The target is a glutathione transferase from the grass family, Poaceae.

Target sequence: MQPFGQIPAFQDGDLILTESRAISKYILRKGGSDLLRQSNLSESATVDVWLEVENAHFNSAMSPIIFQSFVVPSFLGGETDMKIIKENLEKLKTALEVYEARLSRLKYLAGDFVSLEDISHFPAAYYLLGGPHASVLYAFGSLSSWTSGA

Starting binder sequence: MKRKFEVAFVFVIDKNGNPEVFPFVYPDDDESKELVEELLKIIKEEAKKSGDKFIVIQYFKFELP

Predicted complex (target, then binder):
Amino acid sequence: MQPFGQIPAFQDGDLILTESRAISKYILRKGGSDLLRQSNLSESATVDVWLEVENAHFNSAMSPIIFQSFVVPSFLGGETDMKIIKENLEKLKTALEVYEARLSRLKYLAGDFVSLEDISHFPAAYYLLGGPHASVLYAFGSLSSWTSGA
Amino acid sequence: MKRKFEVAFVFVIDKNGNPEVFPFVYPDDDESKELVEELLKIIKEEAKKSGDKFIVIQYFKFELP
Repeated sequence: MQPFGQIPAFQDGDLILTESRAISKYILRKGGSDLLRQSNLSESATVDVWLEVENAHFNSAMSPIIFQSFVVPSFLGGETDMKIIKENLEKLKTALEVYEARLSRLKYLAGDFVSLEDISHFPAAYYLLGGPHASVLYAFGSLSSWTSGA
Repeated sequence: MKRKFEVAFVFVIDKNGNPEVFPFVYPDDDESKELVEELLKIIKEEAKKSGDKFIVIQYFKFELP
């Protein structure tokens, strides 16, 4: 039983984890992946920052947009709630301005290397680009290059 | 050298009607996939027990520099 009732507990022997991104870190570490940049303290700290930003600012805005524009009409047979879309597009645009500024100076969010926080964005970006609100990403040049390079 | 990763991208409406989308990122190898498939099986079973209204899982493969 997970403590927060939303993300199920991951179990590996006696270890119990929750939170999808923490579970991803564990599996990546267990597999010996350098996606977390653990050998370099500054790089790994930066990866952690942008993973938190992804969850708190990107995912929080993207989830309602994807849900309303894709899941509701495709799986639930309902109508998209444009009020929810509009509110979350504004939140997303604000976050993407910060991303654009950073990506104008760096190839990837944490540096000139791909890391976990980059990959964690791409599925949501895929659904956004495949839907009616793709223009929000096309408005940002460096950001568009980042999503297409993956 | 390119590196291969998979993402299991999970869409959920919880029992309270709240939508949530979250990724599981892992290496595209047999050991990691086995861990994730067991996790995803548990997620599906718990969603049924808890009365979650919706769950869909989509997979992505990435080949990265």

All structures here are models, and each verdict on whether a swap strengthens, weakens or maintains binding comes from computation, not measurement.

Round 1 makes two swaps in the binder: proline 23 to glutamine in the second strand, and isoleucine 43 to alanine in the helix. The pair scores above the starting design and becomes the current lead. Gln23 keeps the proline's backbone hydrogen bond to the target's Ser20 and gives up contact with Arg21, but adds a hydrogen bond to the backbone of Ser120. Ala43 only grazes the target's Pro8, which the isoleucine rested against. Elsewhere, binder Arg3 gains a salt bridge to target Asp34, while binder Val21 loses its backbone hydrogen bond to target Asn59. Glutamine's amide, which offers bonding that a proline ring cannot, is a plausible source of the gain, but neither swap is tested alone.

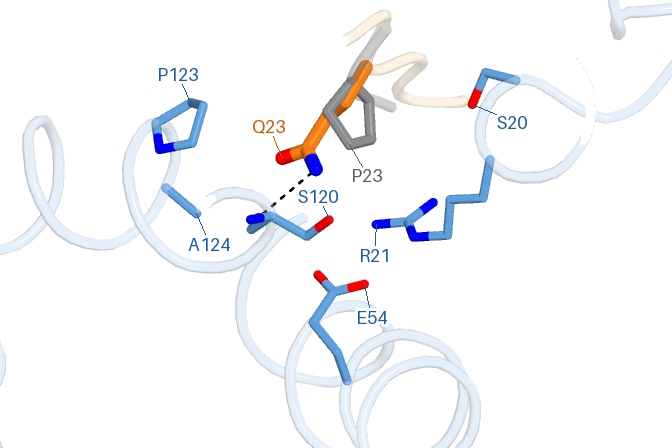
Proline 23 to glutamine near target Ser20, Arg21 and Ser120, with the old side chain in gray, the new one in orange and target residues in blue. The close-ups each come from a single predicted structure, whose polar contacts are dashed; the text follows the consensus of the predictions, so the two can differ.

Round 2 changes glutamate 46 to glutamine in the binder's helix, and the swap is predicted to be tolerated. Neither side chain makes lasting contact with the target, which probably explains why removing the charge matters so little. The current lead stays.

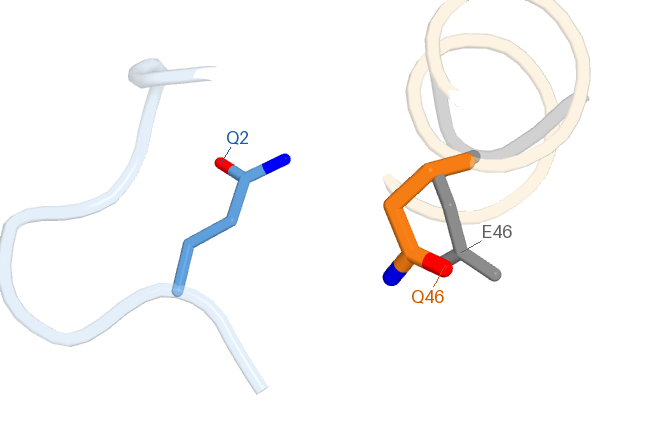
Glutamate 46 to glutamine, shown with target Gln2.

In round 3, phenylalanine 11 to tyrosine, in the first strand, scores level with the current lead and is not kept. Both rings lie against the target's Ile66, Phe67 and Val71, and the added hydroxyl hydrogen-bonds to the side chain and backbone of Ser63. A hydroxyl must shed water to make such bonds, so the cost may cancel the benefit.

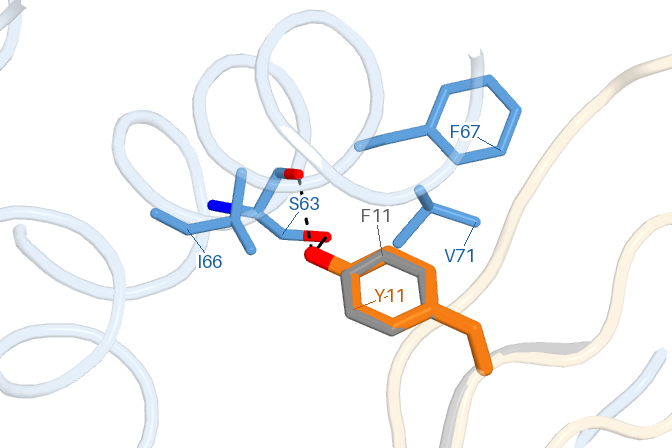
Phenylalanine 11 to tyrosine beside target Ser63, Ile66, Phe67 and Val71.

Round 4 combines proline 27 to leucine, in the second strand, with valine 36 to tryptophan, in the helix. Together they are predicted to be damaging and are dropped. Leu27 still meets the target's Leu28 but trades Ile27 for Gly31 and Ser33, which offer little hydrophobic surface. Val36 brushed target Ile27, whereas the bulky tryptophan finds no stable partner on the target. The salt bridge from binder Arg3 also disappears. Either swap could be responsible.

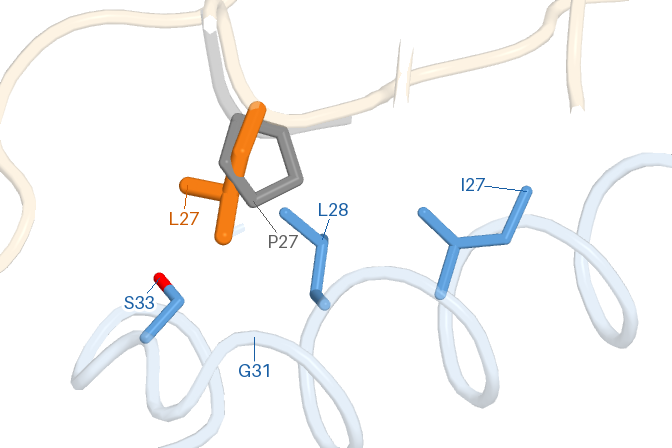
Proline 27 to leucine among target Ile27, Leu28, Gly31 and Ser33.

Round 5 swaps neighbors in the second strand, glutamine 23 to arginine and phenylalanine 24 to asparagine. The variant scores far below the current lead and is discarded. Gln23 was bonded to the target's Ser20 and Ser120, and Phe24 lay against Ser20 and Ile23. The variant cannot be placed reliably on the target, so its contacts are unknown. A long, charged arginine may not fit where glutamine did, and asparagine cannot supply a ring's hydrophobic surface, but these possibilities are not separated.

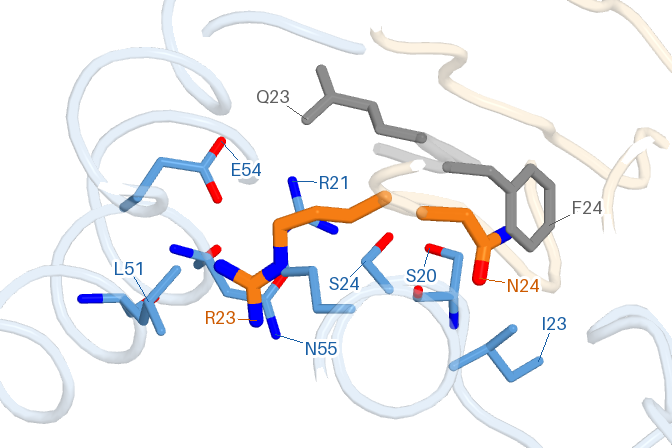
Glutamine 23 to arginine and phenylalanine 24 to asparagine, overlaid on the current lead's pose near target Ser20, Arg21, Ile23 and Ser24.

Round 6 pairs phenylalanine 9 to tyrosine, in the first strand, with tyrosine 26 to proline, in the second. This combination is predicted to be severely damaging and is left behind. Tyr9 retains the target's Pro123 and Tyr127 and adds Ala124. Pro26 loses the tyrosine's contact with target Ile27 and only skims Leu28, and a salt bridge between binder Glu31 and target Lys30 goes too. Proline restricts the backbone and lacks an amide hydrogen, so a disturbed strand is a reasonable suspicion, though unproven.

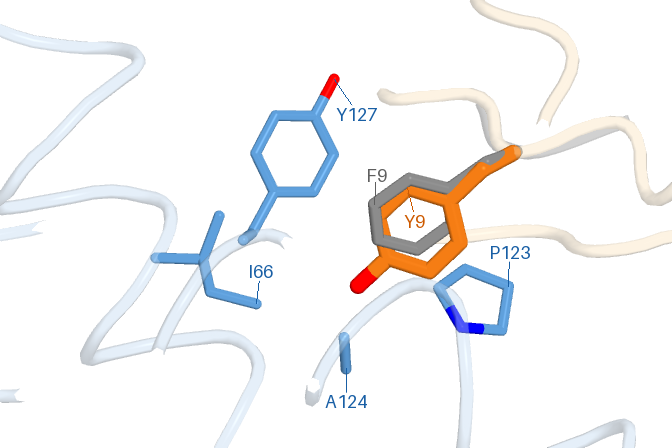
Phenylalanine 9 to tyrosine near target Pro123, Ala124 and Tyr127.

Round 7 changes phenylalanine 62 to tyrosine in the third strand. The swap is predicted to be advantageous, and this design becomes the current lead. The ring still rests on the target's helical Ile119 and Phe122 and now also reaches Ala150. Small shifts follow elsewhere: binder Phe9 gains target Ala124, for example, while binder Phe60 loses Phe122. No new hydrogen bond appears, so the benefit may come from a slightly longer side chain fitting this patch more fully.

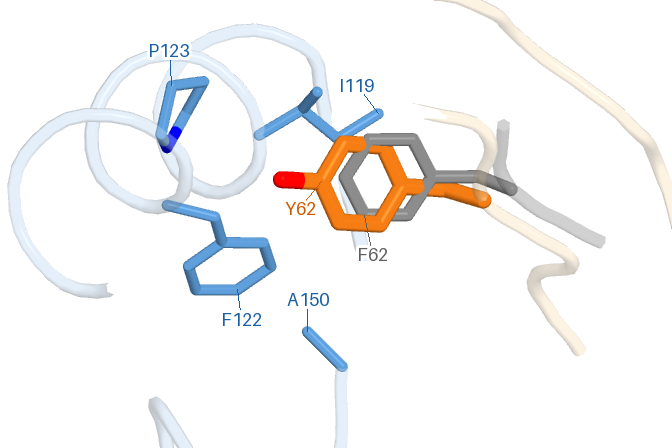
Phenylalanine 62 to tyrosine with target Ile119, Phe122 and Ala150.

Round 8 tries phenylalanine 11 to tyrosine on this new background, where it scores about the same as the current lead. As before, the hydroxyl bonds to the target's Ser63 while the ring stays against Ile66, Phe67 and Val71. Extra hydrogen bonds need not improve predicted affinity, and Phe11 remains.

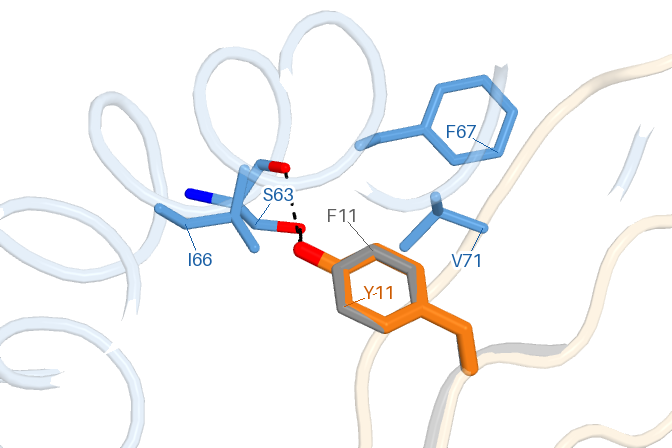
Phenylalanine 11 to tyrosine, with target Ser63, Ile66, Phe67 and Val71.

Round 9 brings leucine 35 to aspartate, in the helix, and phenylalanine 60 to leucine, in the third strand. The result scores below the current lead and is not adopted. Asp35 still touches the target's Phe10 and turns a simple contact with Lys30 into a salt bridge. Leu60 keeps target Pro123 and Tyr126 but no longer reaches Tyr127. Placing a charge beside Phe10, shrinking the side chain at 60, or both may cost more than the salt bridge returns.

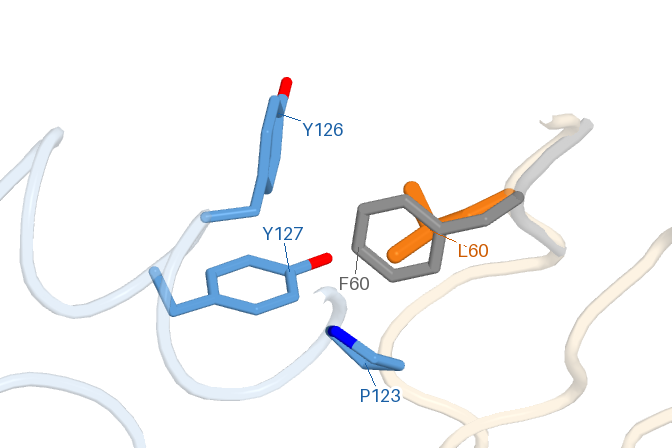
Phenylalanine 60 to leucine beside target Pro123, Tyr126 and Tyr127.

Round 10 reverses a charge in the first strand with arginine 3 to glutamate. It is predicted to be tolerated, leaving the current lead in place. The salt bridge to the target's Asp34 gives way to hydrogen bonds with Ser33 and the backbone of Asp34. This polar loop appears to accept either charge.

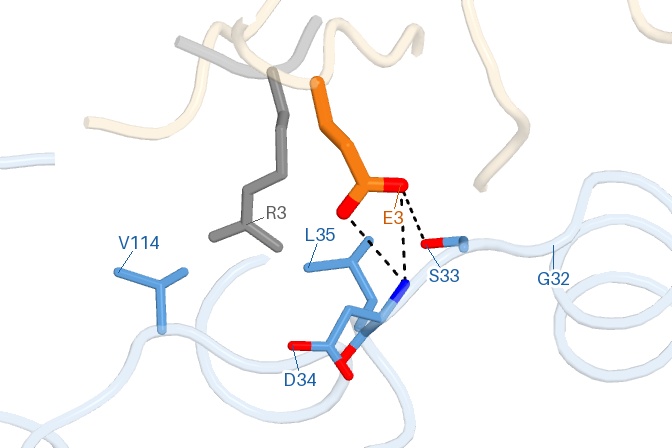
Arginine 3 to glutamate by target Ser33 and Asp34.

In round 11, isoleucine 13 to valine and phenylalanine 22 to tyrosine, in the first and second strands, score on a par with the current lead and are not retained. Val13 keeps the target's Phe67 and adds Leu76. Tyr22 holds on to target Ile7 and Ser20 but loses Pro8. Both swaps largely preserve shape, which may be why they change little.

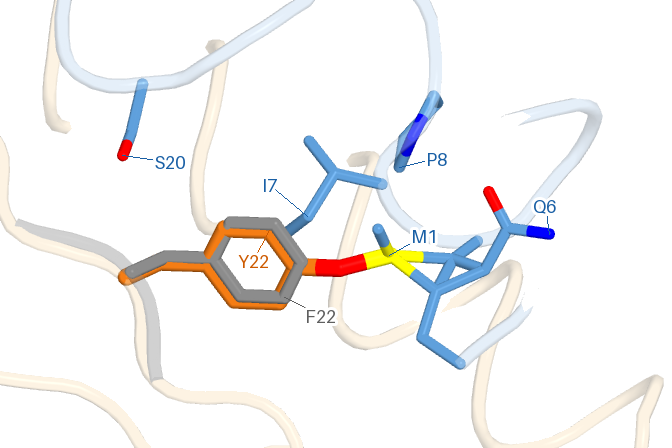
Phenylalanine 22 to tyrosine near target Ile7, Pro8 and Ser20.

Round 12 joins arginine 3 to asparagine with leucine 39 to phenylalanine, in the helix. The predicted effect is neutral, so neither is kept. Asn3 loses the salt bridge and settles on no target residue, again suggesting that the bridge is dispensable. Phe39 extends the leucine's contact with target Pro8 and Phe10 to Ile7 and Ala9, but binder Phe22 and Phe24 both lose Pro8. The larger ring may simply redistribute contact around this loop.

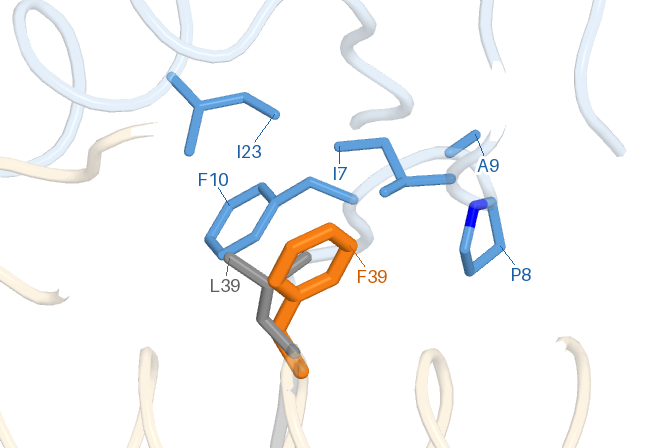
Leucine 39 to phenylalanine along target Ile7, Pro8, Ala9 and Phe10.

Round 13 tests phenylalanine 9 to asparagine with isoleucine 57 to valine, in the third strand. The variant scores alongside the current lead, which stands. Asn9 replaces the ring's contacts with target Pro123, Ala124 and Tyr127 with a hydrogen bond to Tyr127. Val57 withdraws from target Phe70, Phe75 and Tyr127. Binder Phe5, Phe11 and Ile13 pick up contacts that may compensate, but the contacts do not fully explain why so much lost packing is tolerated.

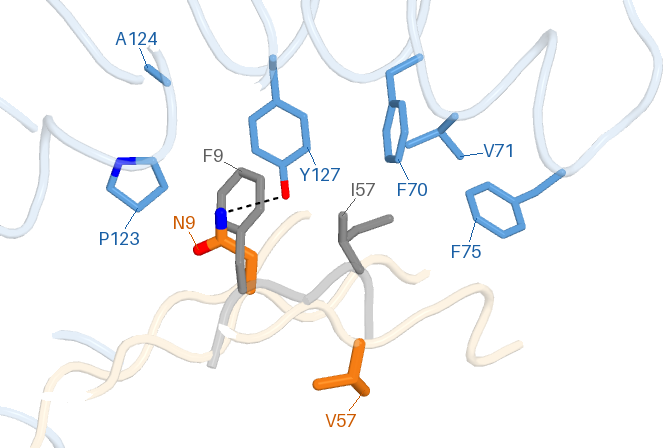
Phenylalanine 9 to asparagine and isoleucine 57 to valine, with target Phe70, Phe75, Pro123, Ala124 and Tyr127.

Round 14 changes glutamine 58 to proline in the third strand, a swap predicted to be damaging and not carried forward. The glutamine hydrogen-bonded to the target's Tyr127, which proline only just reaches, and binder Phe9 loses that tyrosine as well. The missing bond, proline's poor fit in a strand, or both could account for the drop.

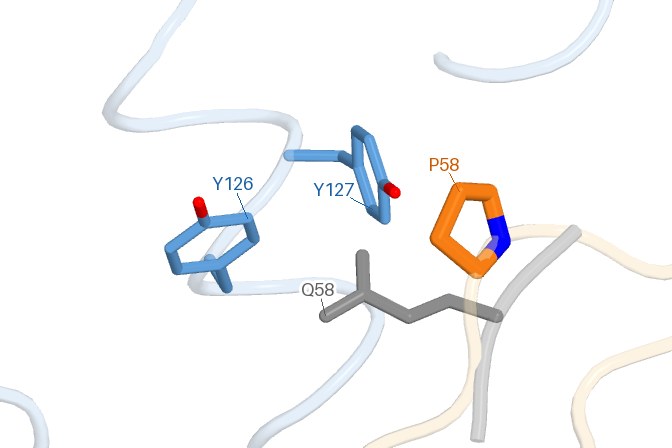
Glutamine 58 to proline beside target Tyr126 and Tyr127.

Round 15 couples isoleucine 13 to valine with glutamine 58 to asparagine. The pair is predicted to be tolerated, and the current lead is unchanged. Val13 still meets the target's Phe67, and Asn58 still hydrogen-bonds to Tyr127. Each side chain is a carbon shorter yet seems able to do the same job.

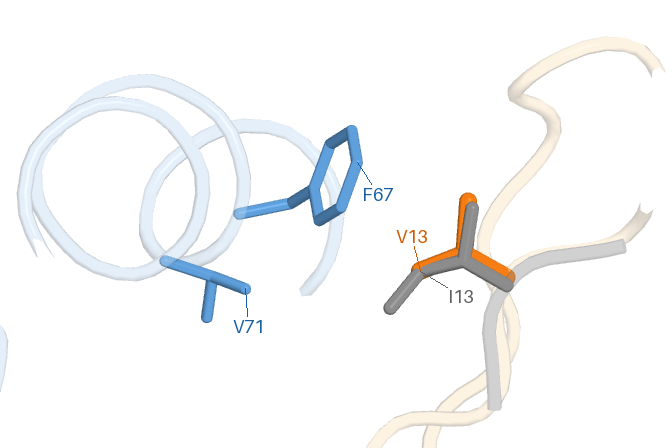
Isoleucine 13 to valine near target Phe67 and Val71.

In round 16, glutamate 20 to aspartate, in the second strand, scores even with the current lead and is set aside. The glutamate had no persistent target partner, while the aspartate touches the target's Gln6. Elsewhere, binder Met1 gains target Asp34 and binder Leu39 loses Pro8. These small exchanges apparently add up to little.

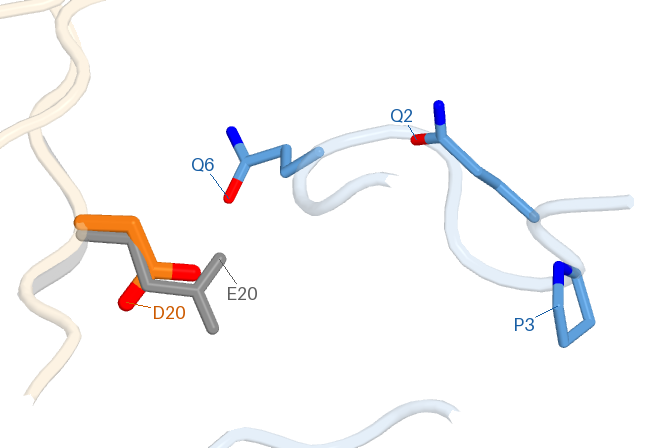
Glutamate 20 to aspartate with target Gln2, Pro3 and Gln6.

Round 17 makes glutamine 58 to asparagine alone, and the predicted effect is neutral, so Gln58 stays. The hydrogen bond to the target's Tyr127 survives. Set beside the proline result, this suggests that either amide serves, by keeping the bond, leaving the strand undisturbed, or both.

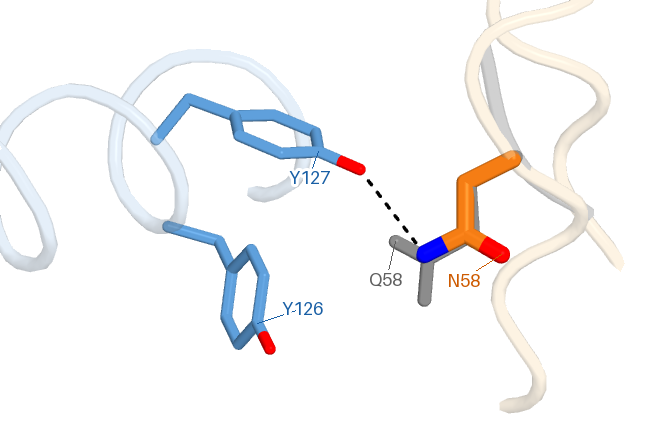
Glutamine 58 to asparagine next to target Tyr126 and Tyr127.

The best design overall is the one from round 7, carrying proline 23 to glutamine, isoleucine 43 to alanine and phenylalanine 62 to tyrosine. It scores far above the starting design, and its interface is predicted with confidence.

Final binder sequence: MKRKFEVAFVFVIDKNGNPEVFQFVYPDDDESKELVEELLKIAKEEAKKSGDKFIVIQYFKYELP

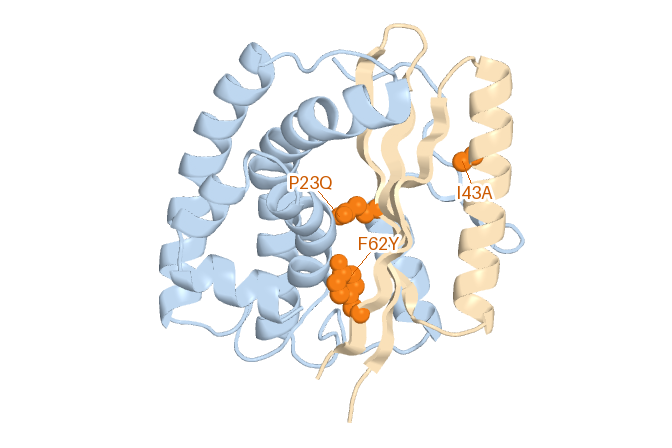
The whole final complex, with the target in pale blue, the binder in pale orange and side chains that differ from the start as orange spheres.

For this target, the predictions favor a largely hydrophobic, three-stranded binding face with a few well-placed polar groups. Tyrosine is preferred to phenylalanine at binder position 62, against target Ile119, Phe122 and Ala150. Either ring serves at 11, against target Ile66, Phe67 and Val71. Binder Phe24, Leu35 and Phe60 are worth keeping as hydrophobic partners for target Ile23, Phe10 and the Pro123 to Tyr127 patch respectively, although each was replaced only alongside another swap. Binder Phe5, Val7, Val25 and Leu64 add further nonpolar contact but were never varied.

Among polar groups, the models favor glutamine at binder position 23 to bond with the backbone of target Ser120, a gain seen together with alanine at 43, and either amide at 58 to bond with target Tyr127. Binder positions 3, 13, 20, 22, 39 and 46 accept the substitutions tried without a predicted gain, as does asparagine at 9 paired with valine at 57.

The predictions argue against proline at 58 and, less certainly, at 26. They also disfavor arginine at 23 with asparagine at 24, leucine at 27 with tryptophan at 36, and aspartate at 35 with leucine at 60. An added hydrogen bond or salt bridge is not enough on its own to raise predicted affinity, so preserving strand geometry and the main hydrophobic contacts comes first.